Target, a DUF1579 domain-containing protein from Bacteroidota (possibly a single domain of it): MKRLTLTFCFAAIIFAACNNESKTPEETTKADTPAAATAEKAAEPYTMPDSATMMKNWTAYMTPGDMHKMMASWNGNWTGEITMWESPDAPPQKSVGKAVNKMIMGGRYQSATYTGNMMGMPFEGQSTLAYDNNSKQFISTWIDNMGTGMMVLKGSWDPGSKSMTLTGKMVDPISGTNRETDIREVFKIIDDKTQTMEMYCPGMDGKEFKTMEIKYTRSK

Starting design, a 67-residue minibinder: SDEEEKEFAELADEIADRVDEHYKDGLFSDEAKESITAGRIGVMYFFMKNHGVTIEEMEDTLNEVLS

Predicted complex (target, then binder):
Amino acid sequence: MKRLTLTFCFAAIIFAACNNESKTPEETTKADTPAAATAEKAAEPYTMPDSATMMKNWTAYMTPGDMHKMMASWNGNWTGEITMWESPDAPPQKSVGKAVNKMIMGGRYQSATYTGNMMGMPFEGQSTLAYDNNSKQFISTWIDNMGTGMMVLKGSWDPGSKSMTLTGKMVDPISGTNRETDIREVFKIIDDKTQTMEMYCPGMDGKEFKTMEIKYTRSK
Amino acid sequence: SDEEEKEFAELADEIADRVDEHYKDGLFSDEAKESITAGRIGVMYFFMKNHGVTIEEMEDTLNEVLS
């Protein structure tokens, strides 16, 4: 079920127009933030709560809730049918991978491993998915054997659409620089045995296109 | 005190029971439930011993966090 992150490292970085070099128009910074306004936006002094409230807050922070139960329901083995596009007009490339999901750290995080084959070589990836009880956000990390960076995405679950949208940035592996590209992933639950993930990045014209989709099916 | 330690031991048993009830639908392993129980006991004991939090305040927390 880390299908959000499994697909991530496979296609969009290497061949997708996520490496769009035409997106520079908004790098002109208005660096002249007024110092007074910045000082007023600086954190107001923190007042610690009383001890009973501190205890309650930490206890709530460390206690798995409904979102952690939802992630735990995704434990197990999954087969992913992967489709990738290098550009909006390119023919898709298809592959198959496997994901193994499990809850770790006392039911507080989901750890997932991914294995597959990429151009005849073994592929492996690993992800962690968190739900922060205070910020009410999901946080996803991804690492694999095709890079040395770490992708970090954040977002939320929508129970109405049964989907999770995560966004963030990662360093482009092709440019040879620290250039970043924007990433948007949409994870959706179809039923108890079927889930999908779609990944979107800006193309050469700056418009998002789908760089990857995965259909996950529980496997035995 | 011996009385305070005894009251806390009774609370610790209650914590274990509440964790078992709250996570009874089989989604969490026994190991995970033990970790949740141990974490709550550890935090509450720390605040009892070092910050003067009372057993009553701990009971209130149990009712709010797992309800």

The site covers the target's largely helical stretch from S51 to S73, including a loop at T63 to G65, along with loop residues N75, G106 and G107 and strand residue R108. All structures and binding effects here are computed predictions, not experimental measurements. Each candidate edits the parent sequence, the best binder so far.

## Candidate 1

Q: What do I36F and V43P do in the binder's second helix?

A: Predicted binding is weaker, so the starting design remains the parent sequence. Neither version settles into a reliable position on the target, leaving no contacts to compare. Proline tends to disrupt helices, but its effect cannot be separated from that of I36F.

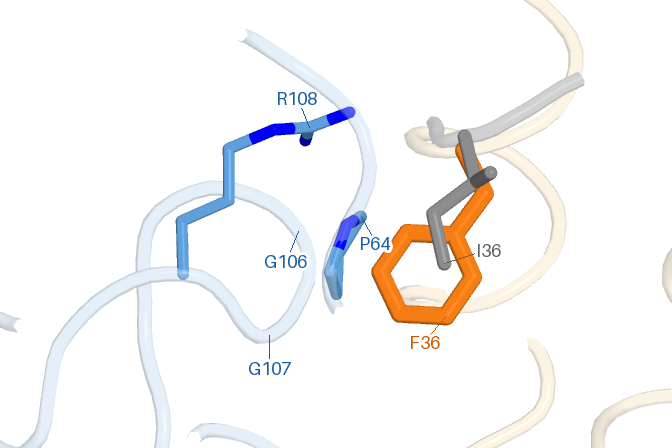
I36F near target P64, G106, G107 and R108, with the old side chain gray, the new one orange and target residues blue. Here and below, any dashes link polar atoms that lie close in one sampled model; a bond that most other predictions lack is treated as absent in the text.

## Candidate 2

Q: How does the binder respond to H22Y in helix 1 and E57V in helix 3?

A: Computed binding goes up, and both edits are kept. The binder now has a credible placement. Its Y22 hydrogen-bonds to target D66 and lies against target K69, with which it also makes a backbone hydrogen bond. Binder V57 only grazes target A52 and M55. Either the new aromatic ring or the removal of a charge beside nonpolar residues could be responsible.

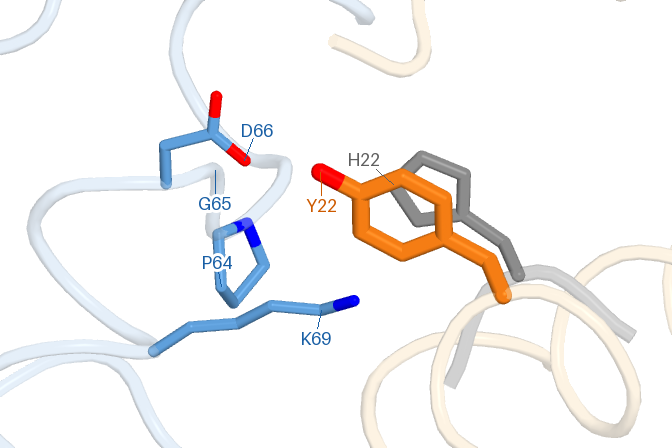
H22Y with target P64, G65, D66 and K69.

## Candidate 3

Q: What follows from M48R in helix 2?

A: The predicted effect is positive, and R48 joins the parent sequence. Neither methionine nor arginine touches the target consistently here, so contacts do not explain the gain. A charged side chain may simply suit a position outside the interface.

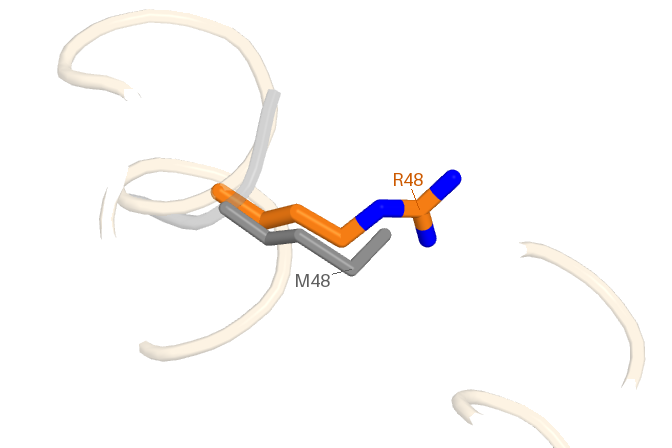
M48R, with no target residue near enough to draw.

## Candidate 4

Q: What happens with F47Q in helix 2 and V53A in the following loop?

A: Predicted binding is much weaker, and both edits are dropped. In the parent sequence, F47 rests on target S51, M54, M55 and W58, while V53 meets target S51 and M55. The candidate has no dependable placement. Trading a ring for a polar group while shortening its neighbour at the interface probably strips cover from this hydrophobic patch.

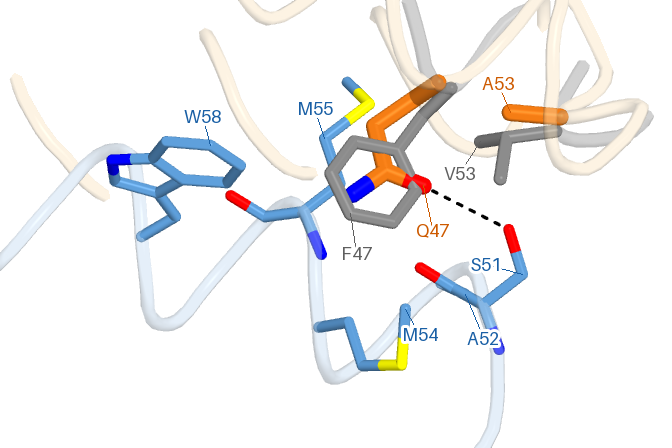
F47Q and V53A with target S51, A52, M54, M55 and W58.

## Candidate 5

Q: How do M44S and F47A, both in helix 2, fare?

A: Computed binding goes down sharply, so the parent sequence stands. Binder M44 and F47 both lie against target M55, and with serine and alanine in their place the binder no longer docks convincingly. Lost nonpolar bulk is a likely cause, though neither edit is tested alone.

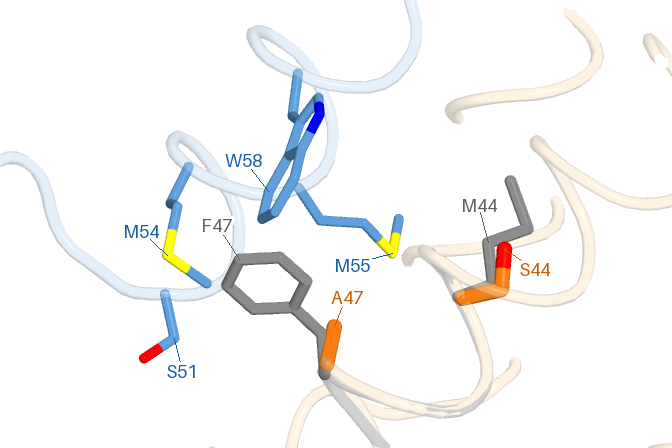
F47A and M44S with target S51, M54, M55 and W58.

## Candidate 6

Q: What comes of M44R in helix 2 together with V65F in helix 3?

A: The predicted effect is strongly negative, and neither is kept. Binder M44 had contacted target M55, and binder V65 had fitted against target T59 and A60; now no clear binding arrangement emerges. Arginine may be unwelcome beside the methionine, the new ring may be too large, or both.

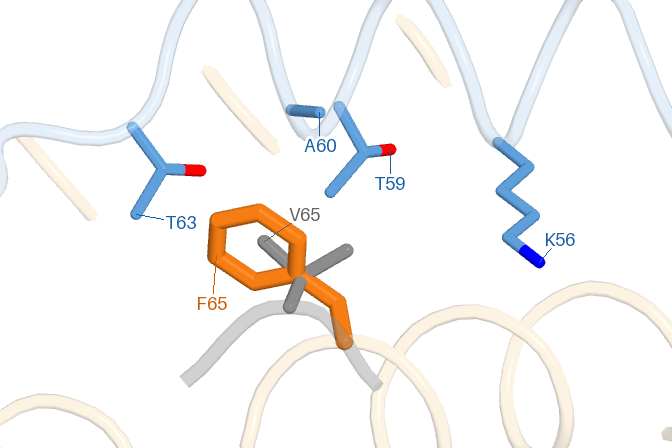
V65F with target K56, T59, A60 and T63.

## Candidate 7

Q: What does Y23Q do in the loop after helix 1?

A: It makes predicted binding far weaker and is discarded. Binder Y23 hydrogen-bonds to the backbone of target P64 and nestles against P64 and K69. With glutamine, the whole placement becomes uncertain. Glutamine can also form hydrogen bonds, so tyrosine's reach and flat surface are probably what it lacks.

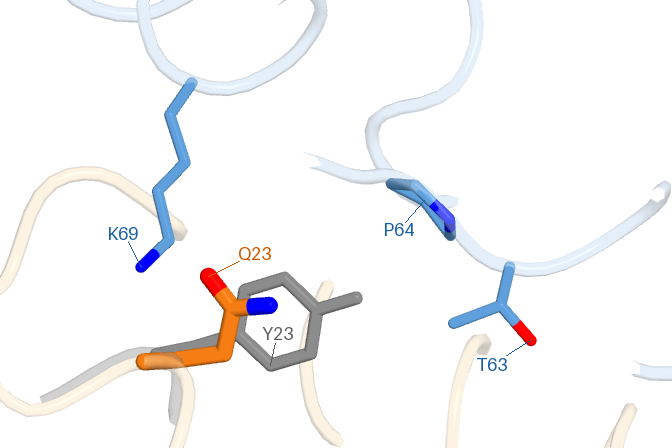
Y23Q with target T63, P64 and K69.

## Candidate 8

Q: What is the effect of R40I in helix 2?

A: Predicted binding is much stronger, and this becomes the parent sequence. Binder R40 lay against target T59 and hydrogen-bonded to target T63; isoleucine retains only the T59 contact. Also gone are binder Y22's hydrogen bond to target D66, binder D25's salt bridge to target K69 and binder L66's contact with target T63.

These losses do not account for a gain. One inference is that a compact hydrocarbon suits the threonine's methyl group and avoids the cost of partly burying a charge.

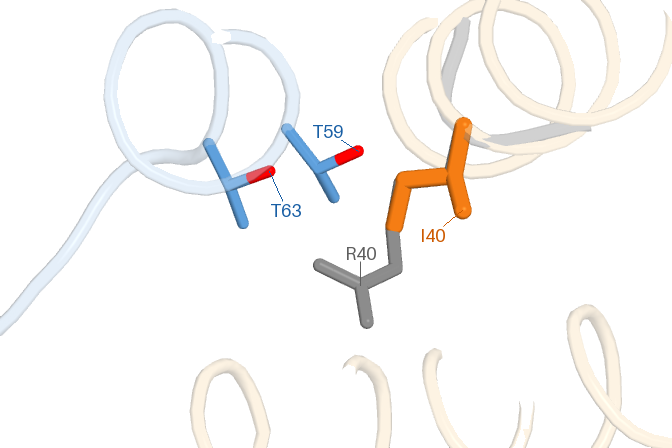
R40I with target T59 and T63.

## Candidate 9

Q: How does L27V, in the loop between helices 1 and 2, turn out?

A: Computed binding goes down, so leucine stays. Binder L27 spans target K69, A72 and S73, whereas valine reaches only A72 and S73. The shorter side chain apparently falls short of the lysine, whose hydrocarbon stem offers useful packing surface.

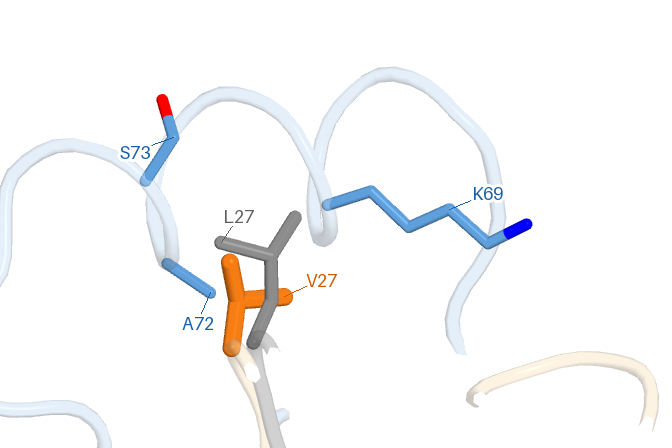
L27V with target K69, A72 and S73.

## Candidate 10

Q: What about Y22M in helix 1 with V65I in helix 3?

A: Predicted binding is essentially unchanged, and the parent sequence is retained. Binder M22 preserves the backbone hydrogen bond with target K69 but gives up the packing against it. Binder I65 meets target T59, A60 and T63 just as valine does, and binder F47 picks up contact with target W58. Both positions seem to allow some variation, although opposing effects could be cancelling.

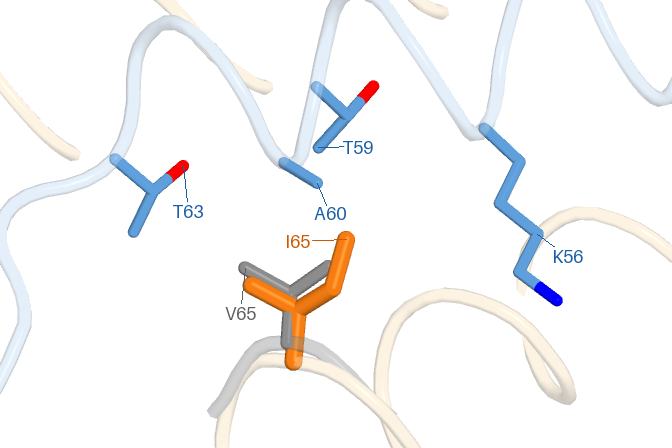
V65I with target K56, T59, A60 and T63.

## Candidate 11

Q: What results from I36L and I40P in helix 2?

A: The predicted effect is negative and large, so both are rejected. Binder L36 still meets target P64, but P40 merely brushes target T59 and M62, where isoleucine sat firmly on T59. Binder F28 also loses target P64 and H68. Proline could distort the helix, yet this pair cannot show which edit is to blame.

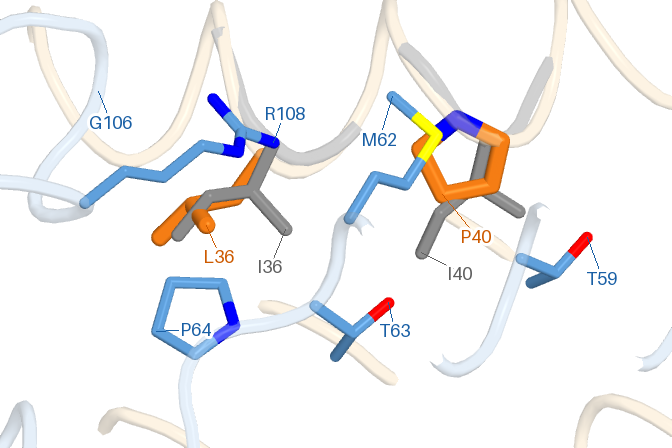
I36L and I40P with target T59, M62, T63, P64, G106 and R108.

## Candidate 12

Q: What does A32L do in helix 2?

A: Computed binding goes down a long way, and alanine stays. Binder A32 sits against target G106, and leucine extends this contact to target M103. Farther along, binder F47 gains target W58 while binder M44 loses target M55. Glycine permits a very close approach, so a bulky side chain facing it may push the helix out of position.

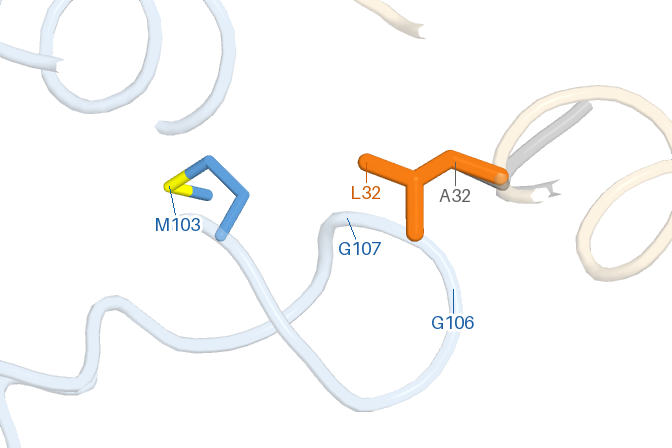
A32L with target M103, G106 and G107.

## Candidate 13

Q: How does I36L in helix 2 fare by itself?

A: Predicted binding is far weaker, and the edit is set aside. Leucine keeps isoleucine's contact with target P64 and adds target T63, while binder F47 gains target W58. However, binder L27 loses target A72, and binder S35 loses its hydrogen bond to target R108.

The two side chains are equal in size but branch differently, suggesting that exact shape matters here. This edit could also explain the drop in candidate 11 without the proline.

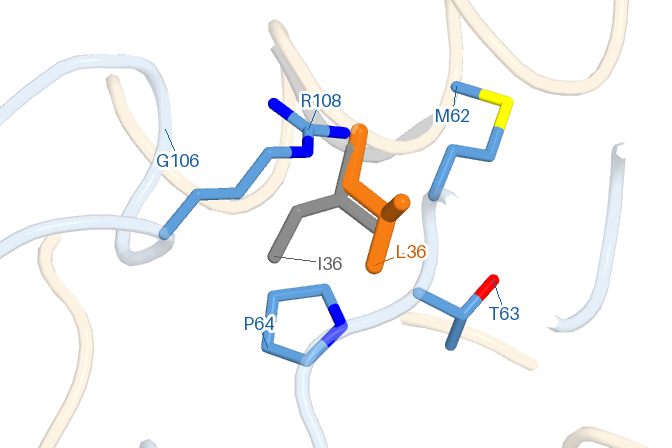
I36L with target M62, T63, P64, G106 and R108.

## Candidate 14

Q: What happens when helix 2 carries F47N and H51Q?

A: The predicted effect is negative, so the parent sequence holds. Binder F47 covers target S51, M54 and M55, but asparagine keeps only M55. Binder H51 packs against and hydrogen-bonds to target S51, whereas glutamine just skims target S51 and A52. Binder N50 gains target S51, and binder V53 loses target M55. Thinner coverage of this patch is a plausible cause, with each edit's share unknown.

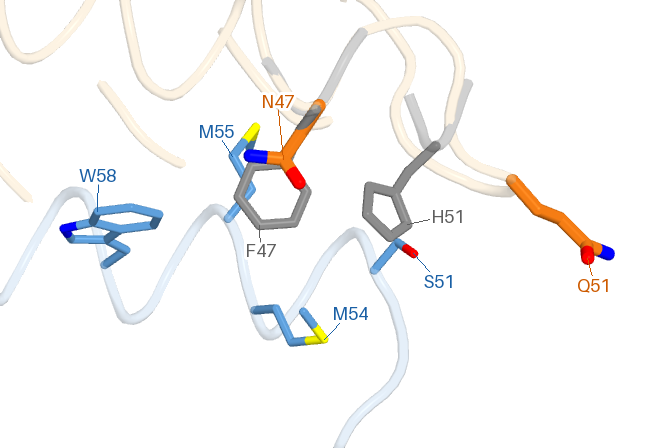
F47N and H51Q with target S51, M54, M55 and W58.

## Candidate 15

Q: What is the effect of S35E in helix 2?

A: Computed binding stays about level, and serine is retained. Binder S35 hydrogen-bonds to target R108. Glutamate instead lies against target G106 and hydrogen-bonds to its backbone, with no salt bridge to the arginine. One polar contact seems to stand in for another.

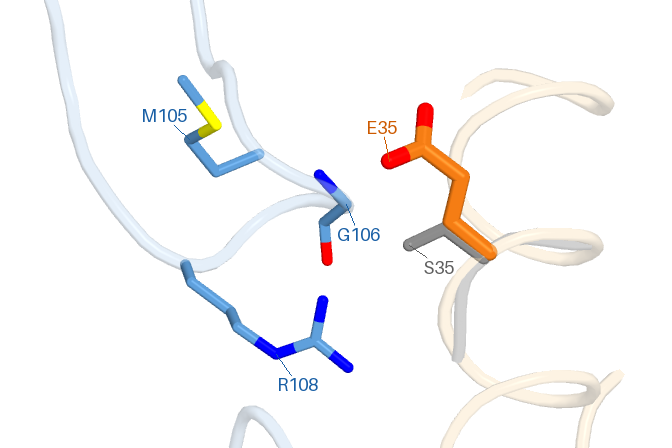
S35E with target M105, G106 and R108.

## The resulting design

The overall best is candidate 8, which carries H22Y, R40I, M48R and E57V: SDEEEKEFAELADEIADRVDEYYKDGLFSDEAKESITAGIIGVMYFFRKNHGVTIEVMEDTLNEVLS

Its predicted binding is far stronger than the starting design's, and its interface is modelled with confidence.

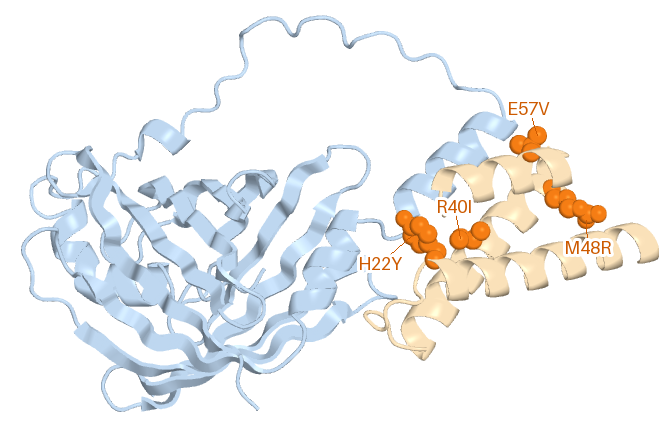
The final complex, with the target pale blue, the binder pale orange and side chains that differ from the start as orange spheres.

## What this target wants

The predictions favor nonpolar cover along the target's S51 to T63 stretch. Binder M44, F47, V53 and M58 surround target M55, binder V43 meets target W58 and M62, and binder I40, T61 and V65 gather at target T59. Isoleucine is clearly preferred to arginine at binder position 40, and valine or isoleucine appears acceptable at 65. The support for M44 and F47 comes from paired edits only.

Around target P64 and K69, the predictions favor a precise fit: tyrosine at binder position 23, a leucine's reach at 27 and isoleucine at 36, with binder F28 packing alongside. Facing target G106, binder position 32 does better small.

Polar contacts include binder H51 with target S51, binder S35 with target R108 and a salt bridge from binder E64 to target K56. Binder positions 22 and 35 seem to tolerate alternatives, and arginine is favored over methionine at 48, away from the interface.

The predictions argue against bulk at binder position 32, shortening L27, and swapping Y23 for glutamine or I36 for leucine. Less directly, they discourage small or polar residues at 44 and 47, a large ring at 65 and proline within helix 2.